Engineer: A strand phenylalanine sits among small hydrophobic residues on our target, the molybdopterin synthase sulfur carrier subunit from Gammaproteobacteria. The binder is an 89-residue miniprotein.

Target: MIKVVFFARVREQLGMDELALQAEFADVSSLRTHLAKRNDNWARVFADHNLLVAVNHEMASSATALTSGDEVAFFPPVTGG

Starting binder: MTLAEQIVRVGREEGFPEASIEFDPRRRRWIFRFRNRKGLRVIIYIAEDDFRLREKHPRFALAYVRYALQEVKKIAPEGELIIDFSRPQ

Predicted starting complex, target first:
């Protein structure tokens, strides 16, 4: 099981705080692909490769490997001034 | 120690010794203000309901704030930068 948490603009755009998934994922990239298939709005949100990701409370990348029991969070990019 | 206090402490650890927190009840958002020794000022707005989710996941919240402050120092070594998580894009 993978627990996914969505923050800030991502949370608002998806209309969801958290999601638990029973499926297995090799890495964050495969998780993003799975999430994008939920509907057109989710596809649009996860098409943004500037989204930030953390795995098990550390900032990570789309290449980061996942295993059962991992926790994943998605955040909007940091906007410079 | 509350999440708000922990966010201020992360600011200090990242080189922002002047830090403050405030809740704006009218806009229902938290306001975090940071200033470093070079005069860089960072203001982070976090909507109340988003902050409640961060309180449920404090380690994710702190990791993101630390990362954001590190990135801001690279982008704007001085001046002012606003990170507004309280409004839809």

Analyst: Every structure and binding effect here is a computational judgment of a modelled interface, not a measurement.

Engineer: Binder Asp50, in helix 2, touches target Ala8 and hydrogen-bonds to its backbone. Asp50→Glu would impair recognition. True?

Analyst: Not true; predicted recognition improves, making this the running best. Glu keeps those contacts, meets target Phe7 and forms a salt bridge with target Arg11, probably thanks to its extra reach.

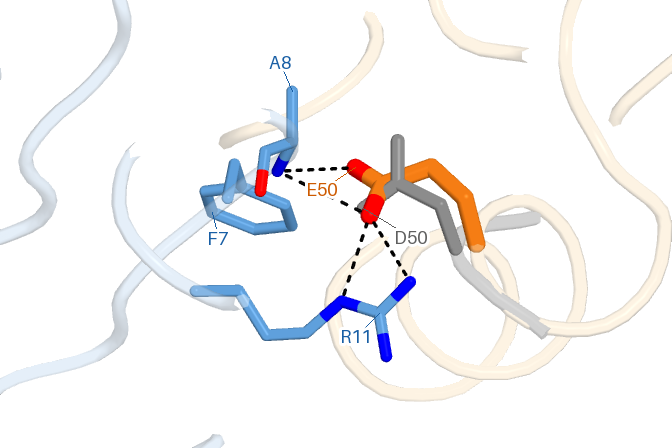
Asp50→Glu with target Phe7, Ala8 and Arg11, showing the old side chain gray, the new orange and target residues blue. Dashes in these pictures mark polar contacts in a single prediction; a bond that most other predictions lack is treated as absent in the text.

Engineer: Binder Lys56, in helix 2, forms a salt bridge with target Glu18. Should I expect Lys56→Tyr to boost binding?

Analyst: No, expect a steep decline. Tyr finds no lasting partner, so the charge pair apparently goes unreplaced.

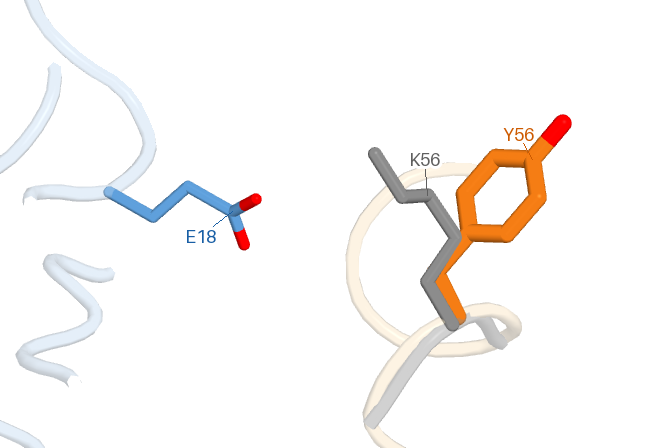
Lys56→Tyr with target Glu18.

Engineer: Binder Ala63, in helix 3, grazes target His57 and Met59. Does Ala63→Val compromise recognition?

Analyst: Yes, predicted recognition suffers. Val presses against target Glu58 and Met59, but binder His57 loses its hydrogen bond to target Glu18. The added bulk may shift the fit.

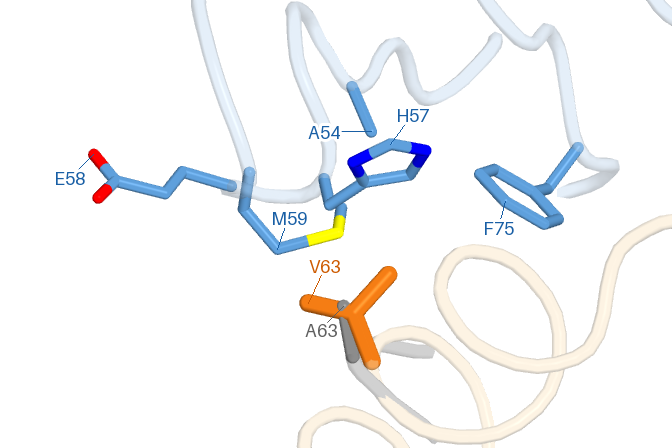
Ala63→Val with target His57, Glu58 and Met59.

Engineer: Binder Leu53, in helix 2, rests against target Phe7 and Asp17. Does Leu53→His bind less or more avidly than the running best?

Analyst: More avidly, by prediction, so it carries forward. His keeps both neighbors, adds target Arg11 and hydrogen-bonds to the backbone of target Phe6. A ring that both packs and bonds likely suits this partly polar patch.

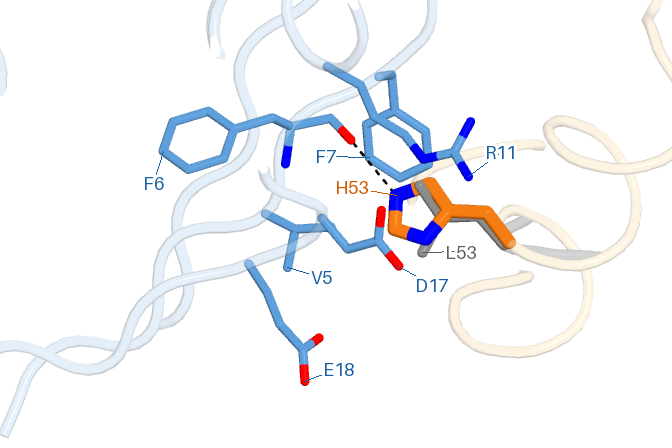
Leu53→His with target Phe6, Phe7, Arg11 and Asp17.

Engineer: Binder Glu50 engages target Ala8 and Arg11. Tell me whether Glu50→Tyr leaves binding better or worse.

Analyst: Far worse, as modelled. Tyr touches target Ala8 and hydrogen-bonds to target Glu12, but this position's salt bridge and backbone bond vanish, as does binder His53's backbone bond. Those losses probably dominate.

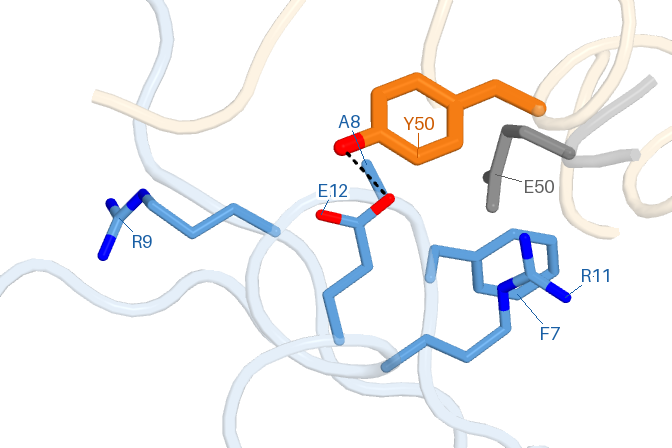
Glu50→Tyr with target Ala8, Arg11 and Glu12.

Engineer: Binder Trp30, in strand 2, has no consistent contact with the target. Will Trp30→Tyr let the binder engage more strongly?

Analyst: No, about as strongly in the prediction, so Trp stays. Tyr also lies off the interface, which may be why.

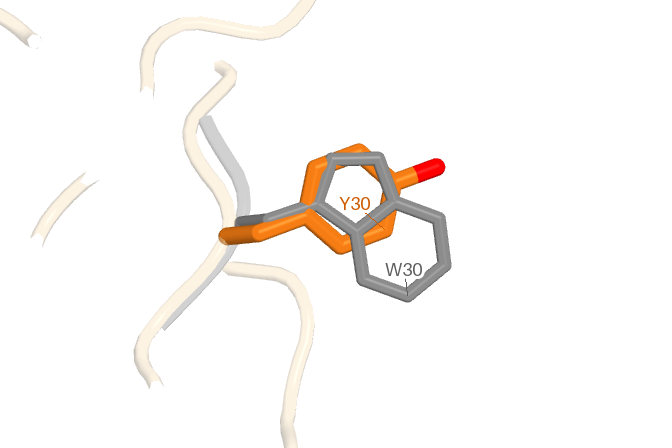
Trp30→Tyr, with no target residue close enough to draw.

Engineer: Binder Arg59, in helix 3, leans on target His57. Arg59→Trp would impair recognition. True?

Analyst: True, predicted recognition is badly impaired. Trp touches the same histidine, and the small contact shifts elsewhere don't explain such a drop.

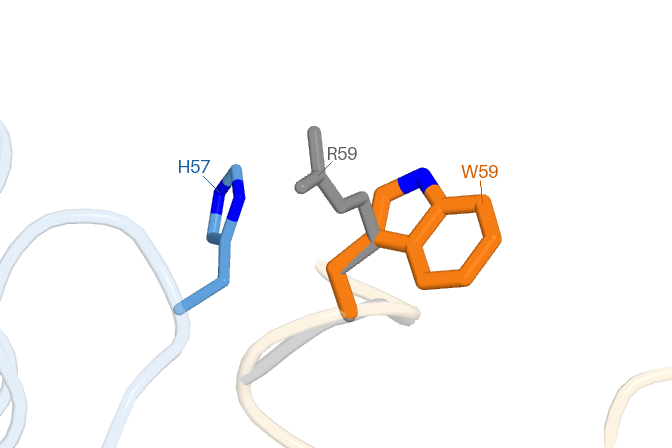
Arg59→Trp with target His57.

Engineer: Binder Phe85, in strand 4, touches target Ala8. Should I expect Phe85→His to boost binding?

Analyst: Yes, a boost is predicted, and this becomes the running best. His contacts target Ala8 and Pro76, while binder Glu50 regains target Phe7. The smaller, polar ring may fit these loops better, although binder Tyr64 loses its hydrogen bond to target Pro76's backbone.

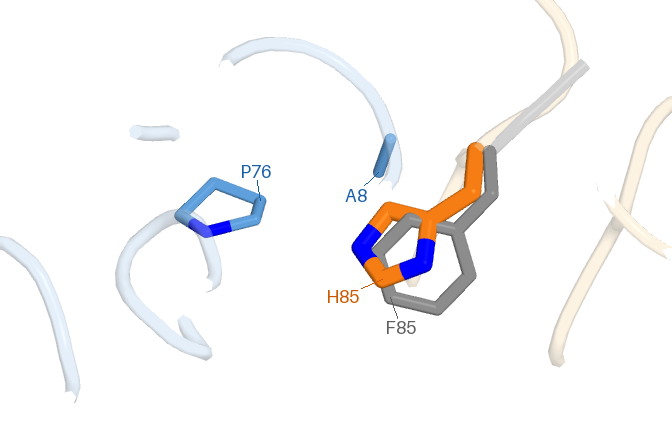
Phe85→His with target Ala8 and Pro76.

Engineer: Binder Tyr67, in helix 3, covers target Leu52, Met59 and Val78. Does Tyr67→Phe compromise recognition?

Analyst: No, modelled recognition is essentially unaffected, and Tyr stays. Phe covers the same hydrophobic patch, suggesting the hydroxyl adds little.

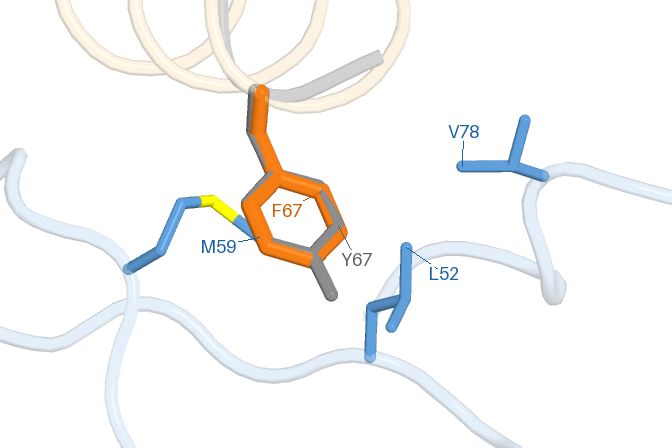
Tyr67→Phe with target Leu52, Met59 and Val78.

Engineer: Binder Phe60, in helix 3, nestles among target Phe7, Ala54, His57, Glu71, Val72 and Ala73. Does the Phe60→Leu design bind less or more avidly?

Analyst: Less avidly, as computed. Leu picks up target Val5 but loses target Ala54, Glu71 and Val72. It probably underfills the space the ring occupies.

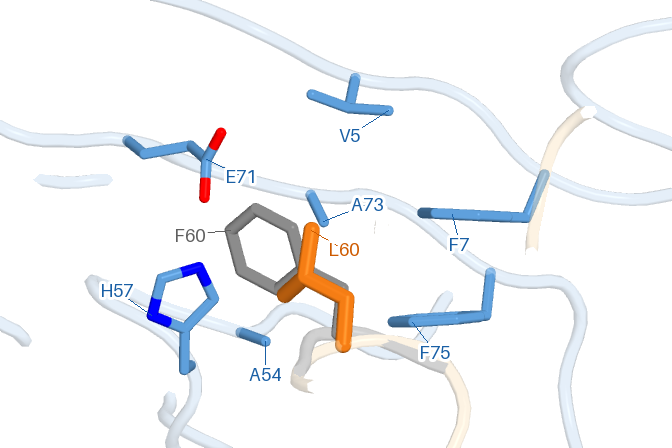
Phe60→Leu with target Val5, Phe7, Ala54, His57, Glu71 and Ala73.

Engineer: The binder's own His57, in a loop, touches target Val5 and Phe7 and hydrogen-bonds to target Glu18. Tell me whether His57→Tyr leaves binding better or worse.

Analyst: Neither; predicted binding is about equal, so His stays. Tyr preserves those interactions and adds target Lys3. Either polar ring seems to serve.

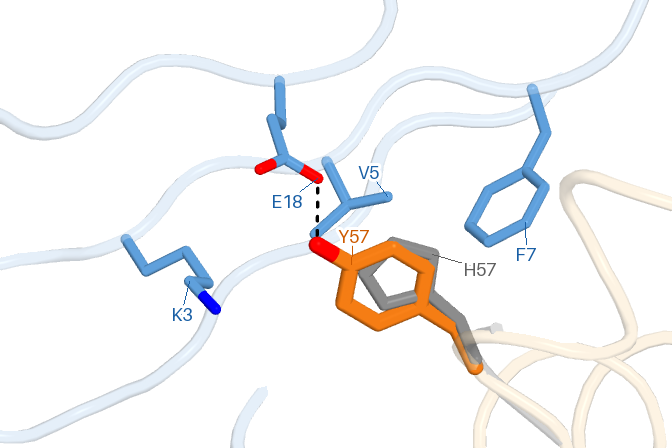
His57→Tyr with target Lys3, Val5, Phe7 and Glu18.

Engineer: Gln89, the binder's last residue, lies against target Arg9. Will Gln89→Leu let the binder engage more strongly?

Analyst: No, expect about the same strength; Gln remains. Leu makes the same contact, so the amide appears unnecessary.

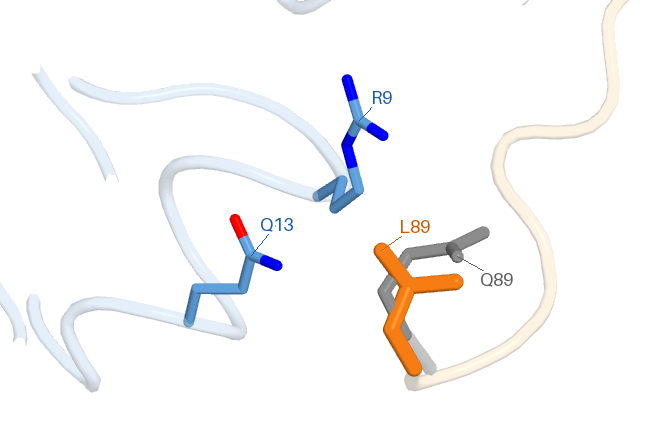
Gln89→Leu with target Arg9 and Gln13.

Engineer: Binder Glu50 touches target Phe7, bonds to target Ala8's backbone and pairs with target Arg11. Glu50→Lys would impair recognition. True?

Analyst: True, severely so in the prediction. Lys still touches target Ala8 but pairs with target Glu12 instead. Binder Asp49 also loses its bridge to target Arg11, and binder His53 its backbone bond. Reversing the charge likely unsettles this whole network.

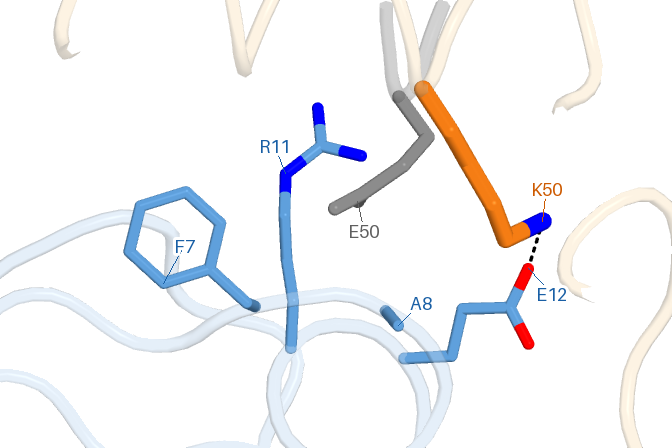
Glu50→Lys with target Phe7, Ala8, Arg11 and Glu12.

Engineer: Binder His57 still contacts target Val5, Phe7 and Glu18. Should I expect His57→Asp to boost binding?

Analyst: No, expect a large decline. Asp gives up those contacts and sits near the negative charge of target Glu71, while binder His53 slips off target Phe7. Repulsion and the missing ring probably both contribute.

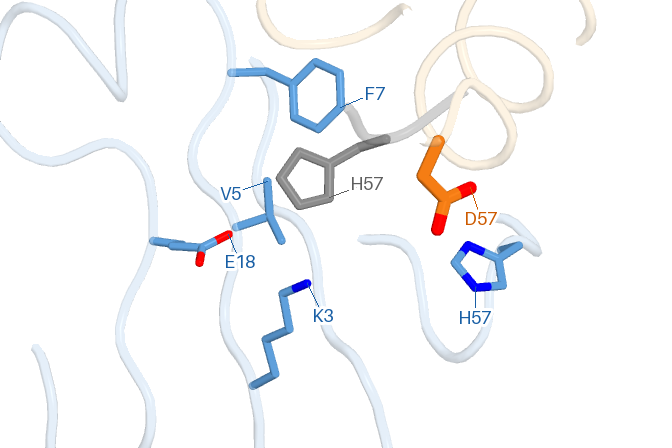
Binder His57→Asp with target Val5, Phe7 and Glu18.

Engineer: Back to binder Gln89, against target Arg9. Does Gln89→Asn compromise recognition?

Analyst: No, computed recognition holds about steady, and Gln stays. The shorter Asn loses that contact, which suggests it matters little.

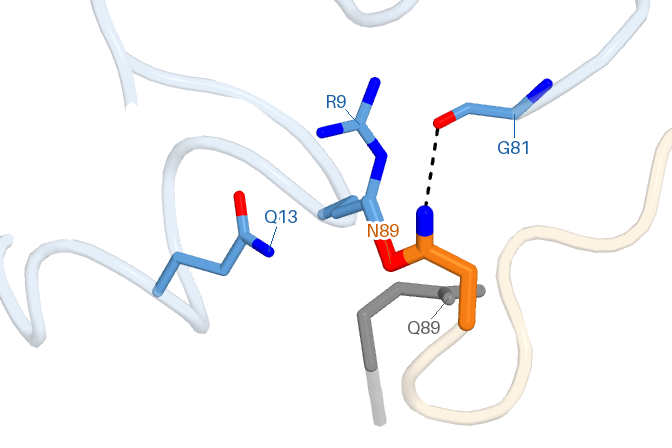
Gln89→Asn with target Arg9, Gln13 and Gly81.

Engineer: Binder Leu81, in strand 4, only brushes target Thr79. Does Leu81→Asn bind less or more avidly than the running best?

Analyst: About equally, by prediction, so Leu remains. Asn has no stable target partner, and the position seems peripheral.

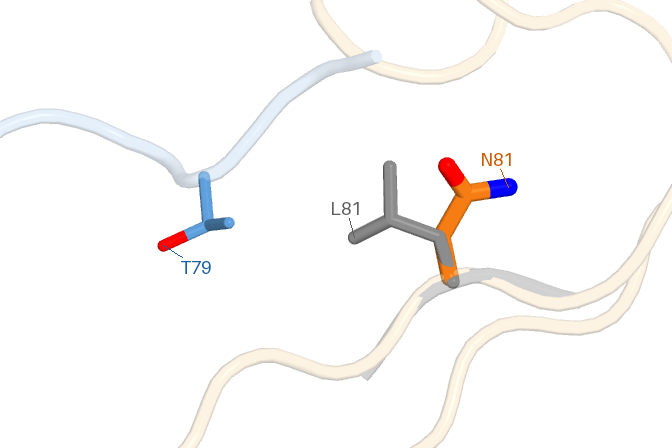
Leu81→Asn with target Thr79.

Engineer: Which design ranks best overall?

Analyst: Asp50→Glu + Leu53→His + Phe85→His. Its predicted binding is far better than the starting binder's, and its interface is modelled with confidence.

Final sequence: MTLAEQIVRVGREEGFPEASIEFDPRRRRWIFRFRNRKGLRVIIYIAEDEFRHREKHPRFALAYVRYALQEVKKIAPEGELIIDHSRPQ

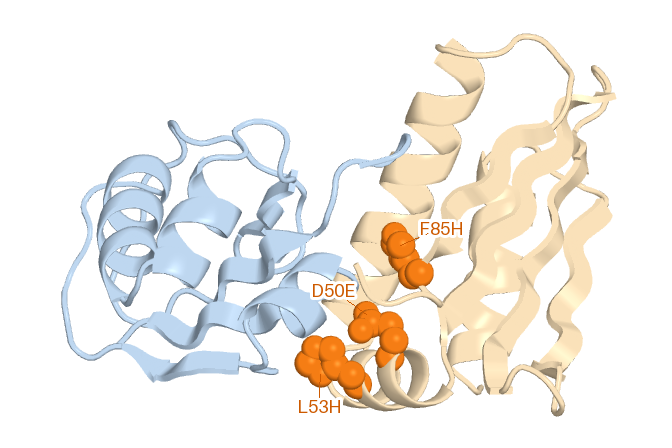
The final complex, target pale blue and binder pale orange, with Asp50→Glu + Leu53→His + Phe85→His as orange spheres.

Engineer: What does this target want from a binder?

Analyst: The predictions favor surrounding target Phe7 with side chains that also satisfy nearby polar groups. On the binder, that means Glu50 reaching target Arg11 and the Ala8 backbone, His53 bonding to target Phe6's backbone, and His or Tyr at 57 bonding to target Glu18.

They also favor aromatic packing from helix 3: Phe at binder position 60, and Tyr or Phe at 67 over target Leu52, Met59 and Val78. Binder Tyr64 shares that surface but is never varied. His is preferred to Phe at binder position 85, while positions 30, 81 and 89 tolerate the mutations tried.

The binder changes they disfavor are Lys or Tyr at 50, Asp at 57, a smaller Leu at 60, a bulkier Val at 63, and trading Lys56 for Tyr or Arg59 for Trp.